Designing a minibinder against molybdopterin oxidoreductase

The target is molybdopterin oxidoreductase from unclassified Candidatus Aminicenantes, or possibly one domain of it.

Target sequence: MSDRPVLDRLTCVLCPVGCELDVRKDEAGELDVRGNQCDKGVPFAVEEILHPKRNLATSVPVQGTAATMVSVRLSGPVPREMIFPVLAEIARLRPEAPVSRGQVLIGDVLGTGVDVIATRTVPLISRGRSGFRGAGCGGRGRRARGI

Starting binder sequence: GLPRYPVDTDSELTYFAHPVSMLPPEFELYVVFTLEVDGRPRRFRFDVLVTRDGNRVRARVRPLNPAARRARLTAVGEVAGDYVIVDFPLRLLQ

This is the structural model for those sequences.
Amino acid sequence: MSDRPVLDRLTCVLCPVGCELDVRKDEAGELDVRGNQCDKGVPFAVEEILHPKRNLATSVPVQGTAATMVSVRLSGPVPREMIFPVLAEIARLRPEAPVSRGQVLIGDVLGTGVDVIATRTVPLISRGRSGFRGAGCGGRGRRARGI
Amino acid sequence: GLPRYPVDTDSELTYFAHPVSMLPPEFELYVVFTLEVDGRPRRFRFDVLVTRDGNRVRARVRPLNPAARRARLTAVGEVAGDYVIVDFPLRLLQ
């Protein structure tokens, strides 16, 4: 009768205490957060309920080298509802080797203010073998062995 | 050995997402959080074993360094649309 149903439960990630937060609506329809041990738990819970944001990590194929993927992430969090649209943009990427760690692959993706960046380096010669100096196959025969 | 995919992030709240069609039913994520603690970067390293059976996704976390052992990573996986998604909330413990 006096207990309103819990709309959501979450764990505060702002400090090591890890408060378990219960979120309800009060009589006025505003969010009522309980279980926080400090003042920061309330705005954290309200923000997570109303405007959840996430960073995103994935990988994309790299062109110009053998069967290699490069890991990518967003430079910062985006609204959770933007995750699938952003993934669709990332799925179109086919960067050419070499890819440098920190390289921006998409700037300001979908107008979010965040970039898609590579988190690992993929060199042009990704196999680690030194045979480049003498690897003689198809069409590169006059390439100086000294390069 | 299982396929192992790197995840490098600077955020406690990060999704891994990848097309179902491009993932084996069992794989590992090598997850590295680099967070600023007292003005210095600290790295929290985990392996996350992901097992998918149809639309059910299980994720098991194993901390790999002392910082990670003093933190709690919860990993919850699902299939959403054409993607496997793994949610990694990281909480630092005292």
């Amino acid at each position: 009768m006096s207990d309103r149903p819990v709309l959501d439960r979450l764990t505060c990630v702002l400090c090591p205490v890890g408060c378990e937060l219960d979120v309800r609506k009060d009589e006025a329809g505003e969010l009522d957060v309980r279980g926080n041990q400090c003042d920061k738990g309330v705005p954290f819970a309200v923000e997570e309920i109303l405007h959840p944001k996430r960073n995103l990590a994935t990988s994309v194929p790299v062109q110009g080298t053998a069967a290699t993927m490069v890991s990518v992430r967003l430079s910062g969090p985006v609204p959770r509802e933007m995750i699938f649209p952003v993934l669709a943009e990332i799925a179109r990427l086919r960067p050419e080797a070499p890819v440098s760690r920190g390289q921006v692959l998409i700037g300001d993706v979908l107008g979010t203010g965040v970039d898609v960046i590579a988190t690992r380096t993929v060199p042009l010669i990704s196999r680690g073998r030194s045979g480049f100096r003498g690897a003689g196959c198809g069409g590169r025969g006059r390439r100086a062995r000294g390069i | 050995g299982l396929p192992r995919y790197p995840v490098d992030t600077d955020s406690e709240l990060t999704y891994f997402a990848h097309p179902v069609s491009m993932l084996p039913p069992e794989f590992e994520l090598y997850v590295v959080f680099t967070l600023e603690v007292d003005g210095r970067p600290r790295r929290f390293r985990f392996d996350v074993l992901v097992t998918r059976d149809g639309n059910r996704v299980r994720a098991r976390v194993r901390p790999l360094n002392p910082a990670a052992r003093r933190a709690r990573l919860t990993a919850v996986g699902e299939v959403a649309g054409d993607y496997v998604i793994v949610d990694f909330p990281l909480r630092l413990l005292q």

All structures and changes in binding described here are computed predictions, and none has been checked by measurement.

1. Suppose we introduce P6T + A17L into the starting binder: what happens to binding? It is predicted to decrease, so we keep the starting design. Binder P6 rests against target R120, whereas threonine only grazes target S71 and I147. Leucine at 17 keeps alanine's backbone hydrogen bonds to target A57 and T58 and its contact with L87, and adds L56 and F84. Losing the R120 contact or crowding position 17 could be the cost.

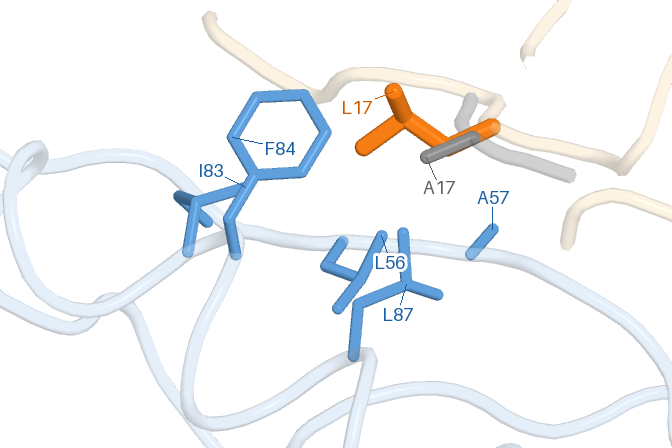
Binder replacement A17L, with the old side chain in gray, the new one in orange and target residues including L56, F84 and L87 in blue. Here and below, any dashes link polar atoms that lie close in one sampled model; the text counts only contacts that most of the models share.

2. Can we make Y83K + R91K without losing binding? No, predicted binding drops, and neither replacement is kept. Lysine at 83 still lies against target F84 and L87, and lysine at 91 still touches target T11 and hydrogen-bonds to the backbone of G18. These unchanged contacts do not explain the drop.

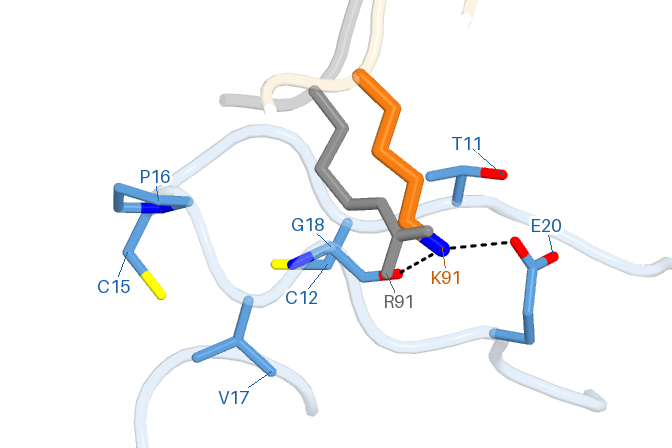
Binder replacement R91K near target T11, P16 and G18.

3. If we introduce Y15H + I85R, should the binder improve? No, expect a large decline, which leaves the starting design in place. Binder Y15 sits in strand 2, pairing its backbone with target N55 and A57 while its ring meets R54, R80 and I83. Binder I85 touches target F84. The variant cannot be placed reliably on the target, so its contacts are unknown, though a smaller ring or a charge beside F84 could plausibly be disruptive.

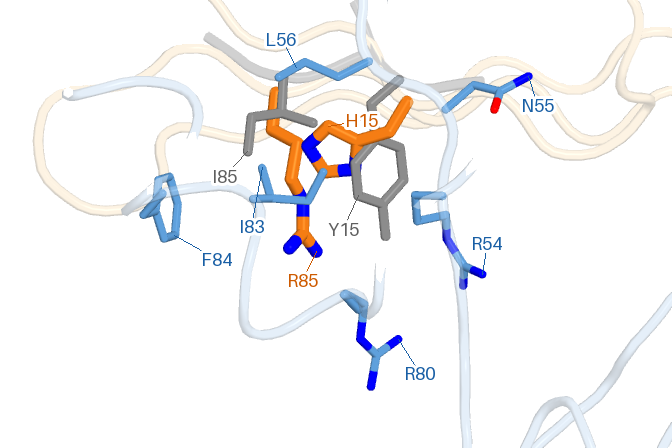
Binder replacements Y15H + I85R with target R54, R80, I83 and F84.

4. Does Y15S + H18Q retain less affinity than the best design so far? Yes, far less in the prediction, and it is set aside. Serine keeps the backbone pairing but loses the ring's contacts with target R54, R80 and I83. Glutamine at 18 hydrogen-bonds to target T58 and the S59 backbone, where histidine bonded to and leaned on S59. Binder V7, T14 and Q94 also lose contacts. The missing ring is a likely cause, although it is not tested alone.

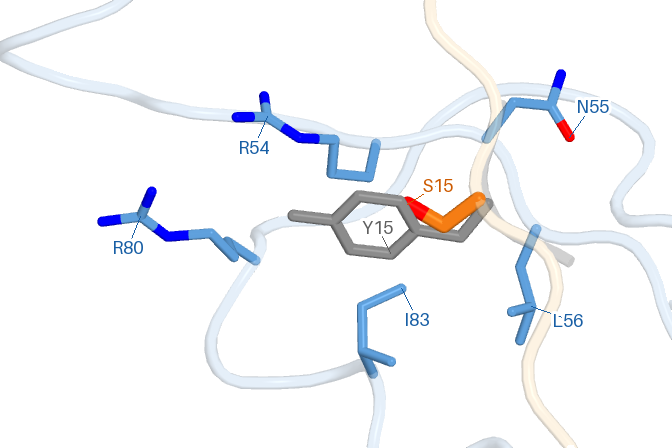
Binder replacement Y15S beside target R54, R80 and I83.

5. What effect does P6F + E12R have on affinity? Predicted affinity increases, and this becomes the best design so far. Phenylalanine in strand 1 keeps the contact with target R120, offering a broad face of the kind that suits arginine. Binder E12, in a loop, has no steady partner, but arginine there hydrogen-bonds to the backbone of target V13. Binder L13 now touches V13 too, while binder H18 loses its hydrogen bond to target S59. Either replacement, or both, may bring the gain.

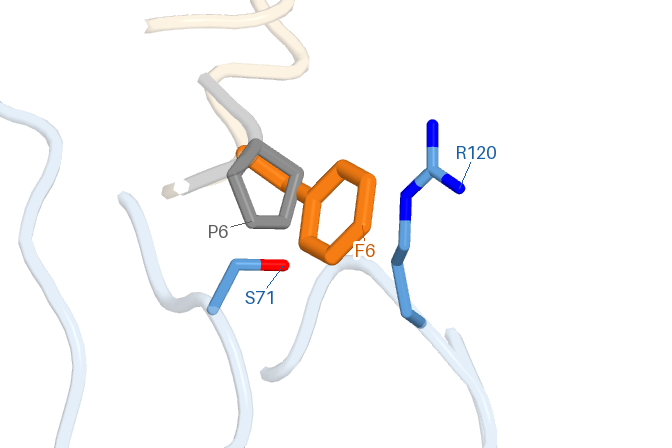
Binder replacement P6F with target S71 and R120.

6. With E78R + G81R added to that design, is binding tightened or loosened? Seemingly neither, as modelled, so the pair is left out. Position 78 has no lasting target contact with either charge. Arginine at loop position 81 reaches target F84, while binder H18 loses a hydrogen bond to target T58. A new contact need not bring a net benefit.

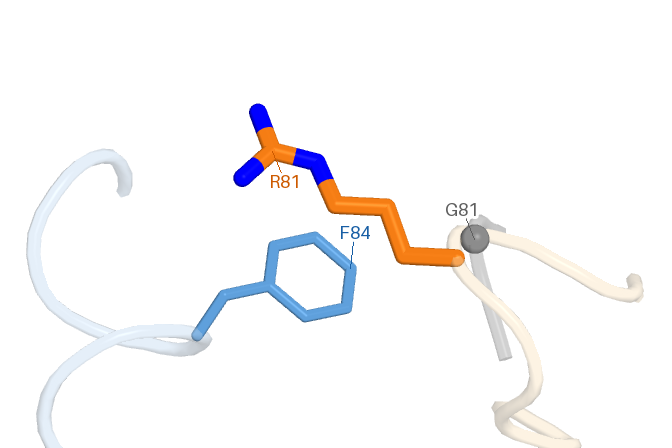
Binder replacement G81R next to target F84.

7. What happens to binding if we introduce S11D + G81R? It is predicted to stay put, and neither is carried forward. Aspartate at loop position 11 lies against target N55 just as serine does. Binder R81 again reaches target F84, and binder L13 slips off target V13.

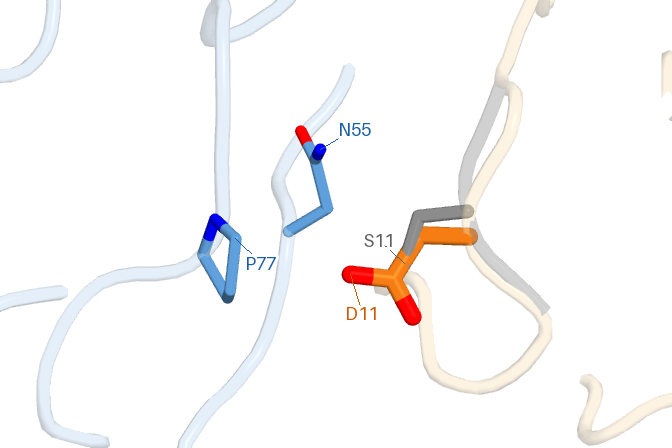
Binder replacement S11D near target N55 and P77.

8. Can we order A80E + G81R without worrying about binding? Yes, it is expected to hold steady, though without a gain the pair is not adopted. Binder A80 only brushes target F84, while both longer side chains settle against it. Their hydrocarbon stems can cover a ring, but the extra coverage brings no evident advantage here.

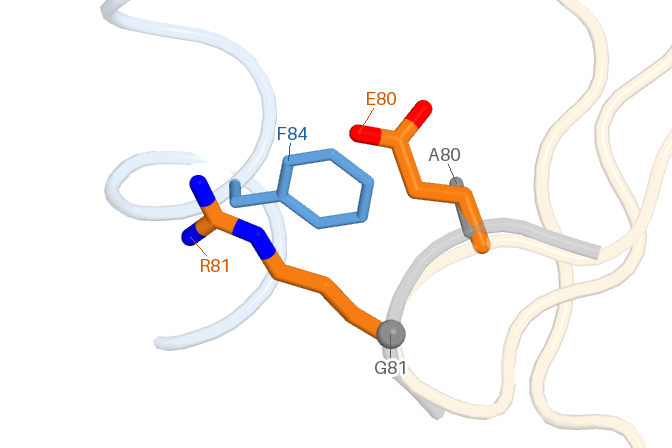
Binder replacements A80E + G81R around target F84.

9. Should we expect T14S + Y30F to improve the binder? No, expect no meaningful change, so the best design so far stands. Without threonine's methyl group, position 14 keeps target N55 but loses L56. Position 30 gives up a faint touch on target R120, and binder D8 gains a hydrogen bond to target T119. The lost contacts appear minor or compensated.

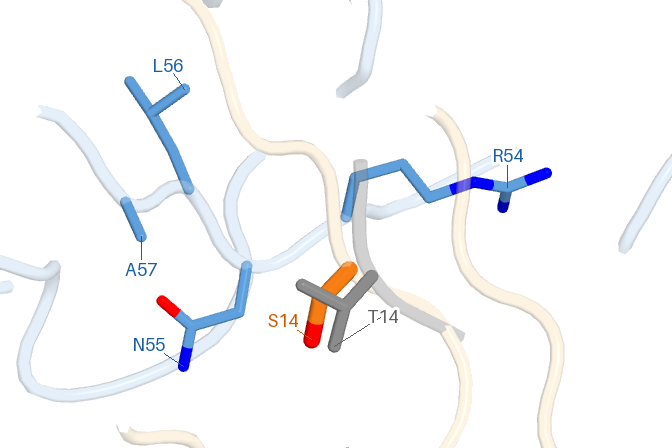
Binder replacement T14S alongside target N55 and L56.

10. Does F6E + D8E hold less affinity than the best design so far? No, computed affinity is about the same, and binder F6 and D8 remain. Glutamate at 8 still touches target T119, but gives up a backbone hydrogen bond to target R73 and moves its salt bridge from R120 to R101. Glutamate at 6 takes up a salt bridge with R120, which suggests that this arginine accepts an acid as well as a ring.

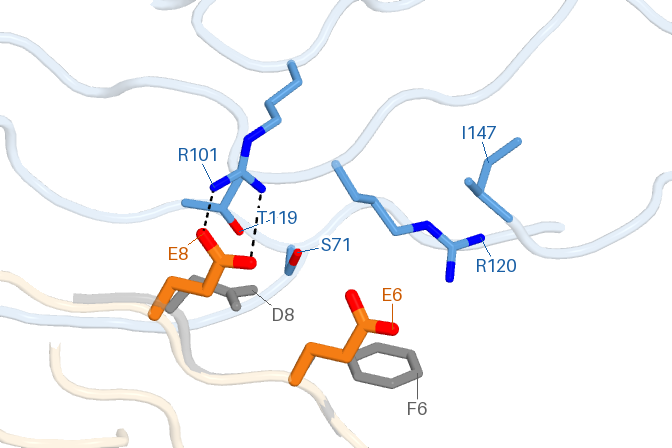
Binder replacements F6E + D8E with target R101, T119 and R120.

11. How does Y15F + F16L affect affinity? Predicted affinity falls sharply, and both are discarded. Phenylalanine at 15 keeps tyrosine's contacts, while position 16 shifts from target T58 to A57. Binder L13 loses target V13 and binder H18 its bond to target T58, though binder D87 gains a salt bridge with target R54. These shifts hardly explain so large a fall, which could reflect the missing hydroxyl at 15, the missing ring at 16, or both.

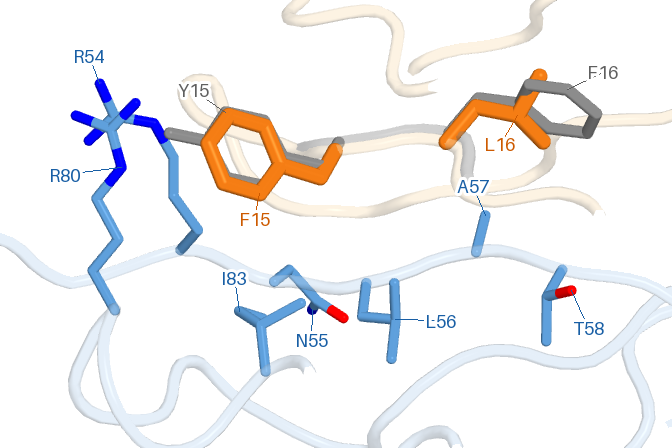
Binder replacements Y15F + F16L with target R54, A57, T58, R80 and I83.

12. Does F16L + H18F tighten or loosen binding? It loosens it greatly, by the look of the prediction, and is not kept. Leucine at 16 leaves target T58 and barely reaches A57. Phenylalanine at 18 touches T58, but its ring cannot supply histidine's hydrogen bond. In strand 1, binder V7 loses target A57 and binder D8 its bond to target R73. F16L is shared with the previous round, which casts suspicion on it without isolating it.

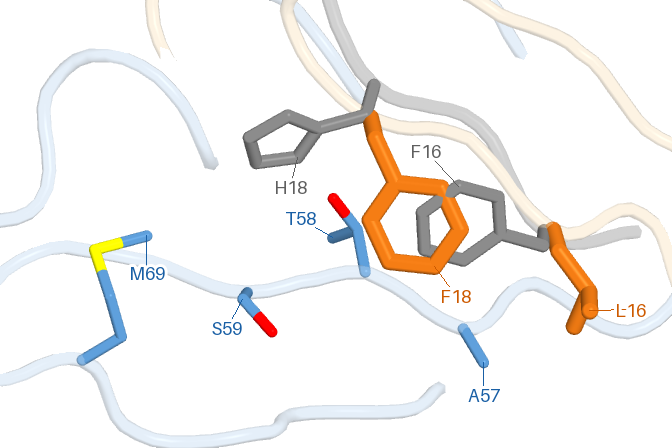
Binder replacements F16L + H18F near target A57, T58 and S59.

13. Suppose we introduce D8E + T14S: what becomes of binding? It stays level in the prediction, so nothing is carried forward. The longer acid at 8 again trades target R120 for R101, and touches R73 without the backbone hydrogen bond. Serine at 14 again loses target L56. Both positions seem to tolerate conservative replacements.

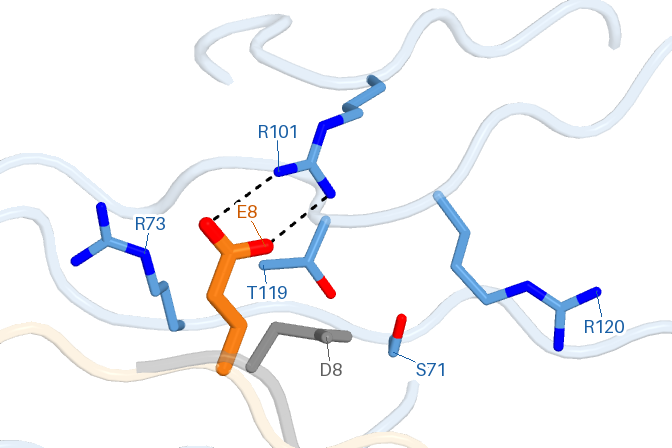
Binder replacement D8E among target R73, R101, T119 and R120.

14. Can we make D8E + H18G without sacrificing binding? Yes, it is expected to hold steady, and the best design so far is unchanged. Binder E8 pairs with target R101 once more, and binder A80 gains firmer contact with target F84. Glycine at 18 loses the bond to target T58 and the contact with S59, so the histidine side chain appears dispensable.

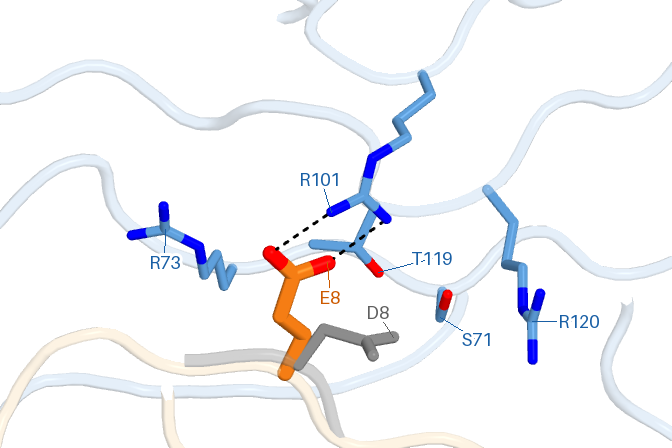
Binder replacement D8E with target R101, T119 and R120.

15. If we introduce A80E + P89K, should the binder improve? Yes, an improvement is expected, and both are kept. In strand 7, binder P89 only skims target V13, whereas lysine forms a salt bridge with target E48, despite the like charge of target R54 nearby. Binder D87 pairs with R54, perhaps easing that repulsion. Binder E80 rests on target F84 and binder D8 gains a hydrogen bond to target T119, while binder L13 and H18 lose their links to target V13 and T58. Since A80E brings no gain alongside G81R in round 8, the lysine is the likelier contributor, though it is never tried alone.

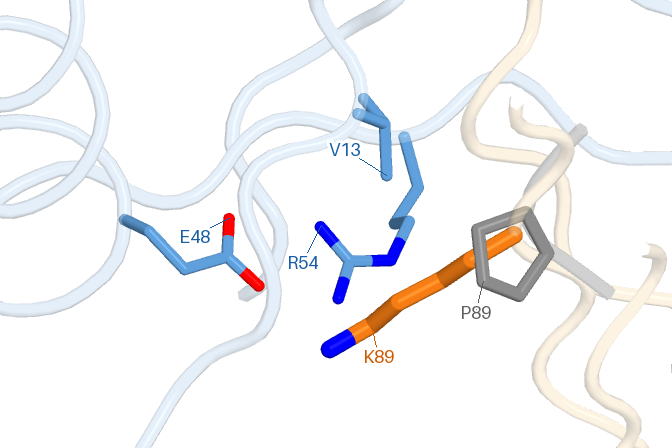
Binder replacement P89K with target V13, E48 and R54.

The best design overall carries P6F + E12R + A80E + P89K. It is predicted to be far better than the starting binder, and its interface is modelled with confidence.

Final binder sequence: GLPRYFVDTDSRLTYFAHPVSMLPPEFELYVVFTLEVDGRPRRFRFDVLVTRDGNRVRARVRPLNPAARRARLTAVGEVEGDYVIVDFKLRLLQ

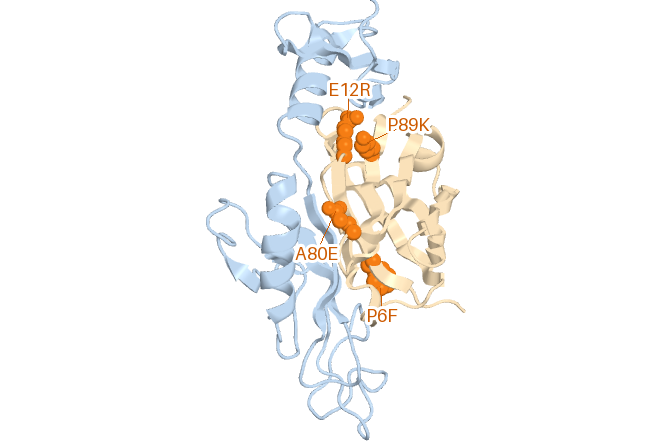
The whole final complex, with the target in pale blue, the binder in pale orange and the side chains that differ from the start as orange spheres.

What does this target want from a binder? The predictions favor a strand whose backbone, at binder L13, Y15 and A17, pairs with target N55 and A57. They favor tyrosine at 15 and phenylalanine at 16: every round that changes either fares far worse, although always with a second replacement present. Beside that strand, a small A17 and the hydrophobic surfaces of binder Y83 and I85 cover target F84 and L87.

Around this core, the predictions favor complementary charges: acids at binder 8, 10 and 87 facing target R120, R73 and R54, and lysine at 89 facing target E48. They also favor a ring or an acid at 6 beside target R120, and arginine at 12 reaching the backbone of target V13. Positions 11, 14 and 18 show some latitude, and arginine at 78 or 81 offers no evident gain. Above all, they argue against trimming the aromatic side chains at 15 and 16, and, less certainly, against enlarging 17 or placing positive charge at 83 or 85.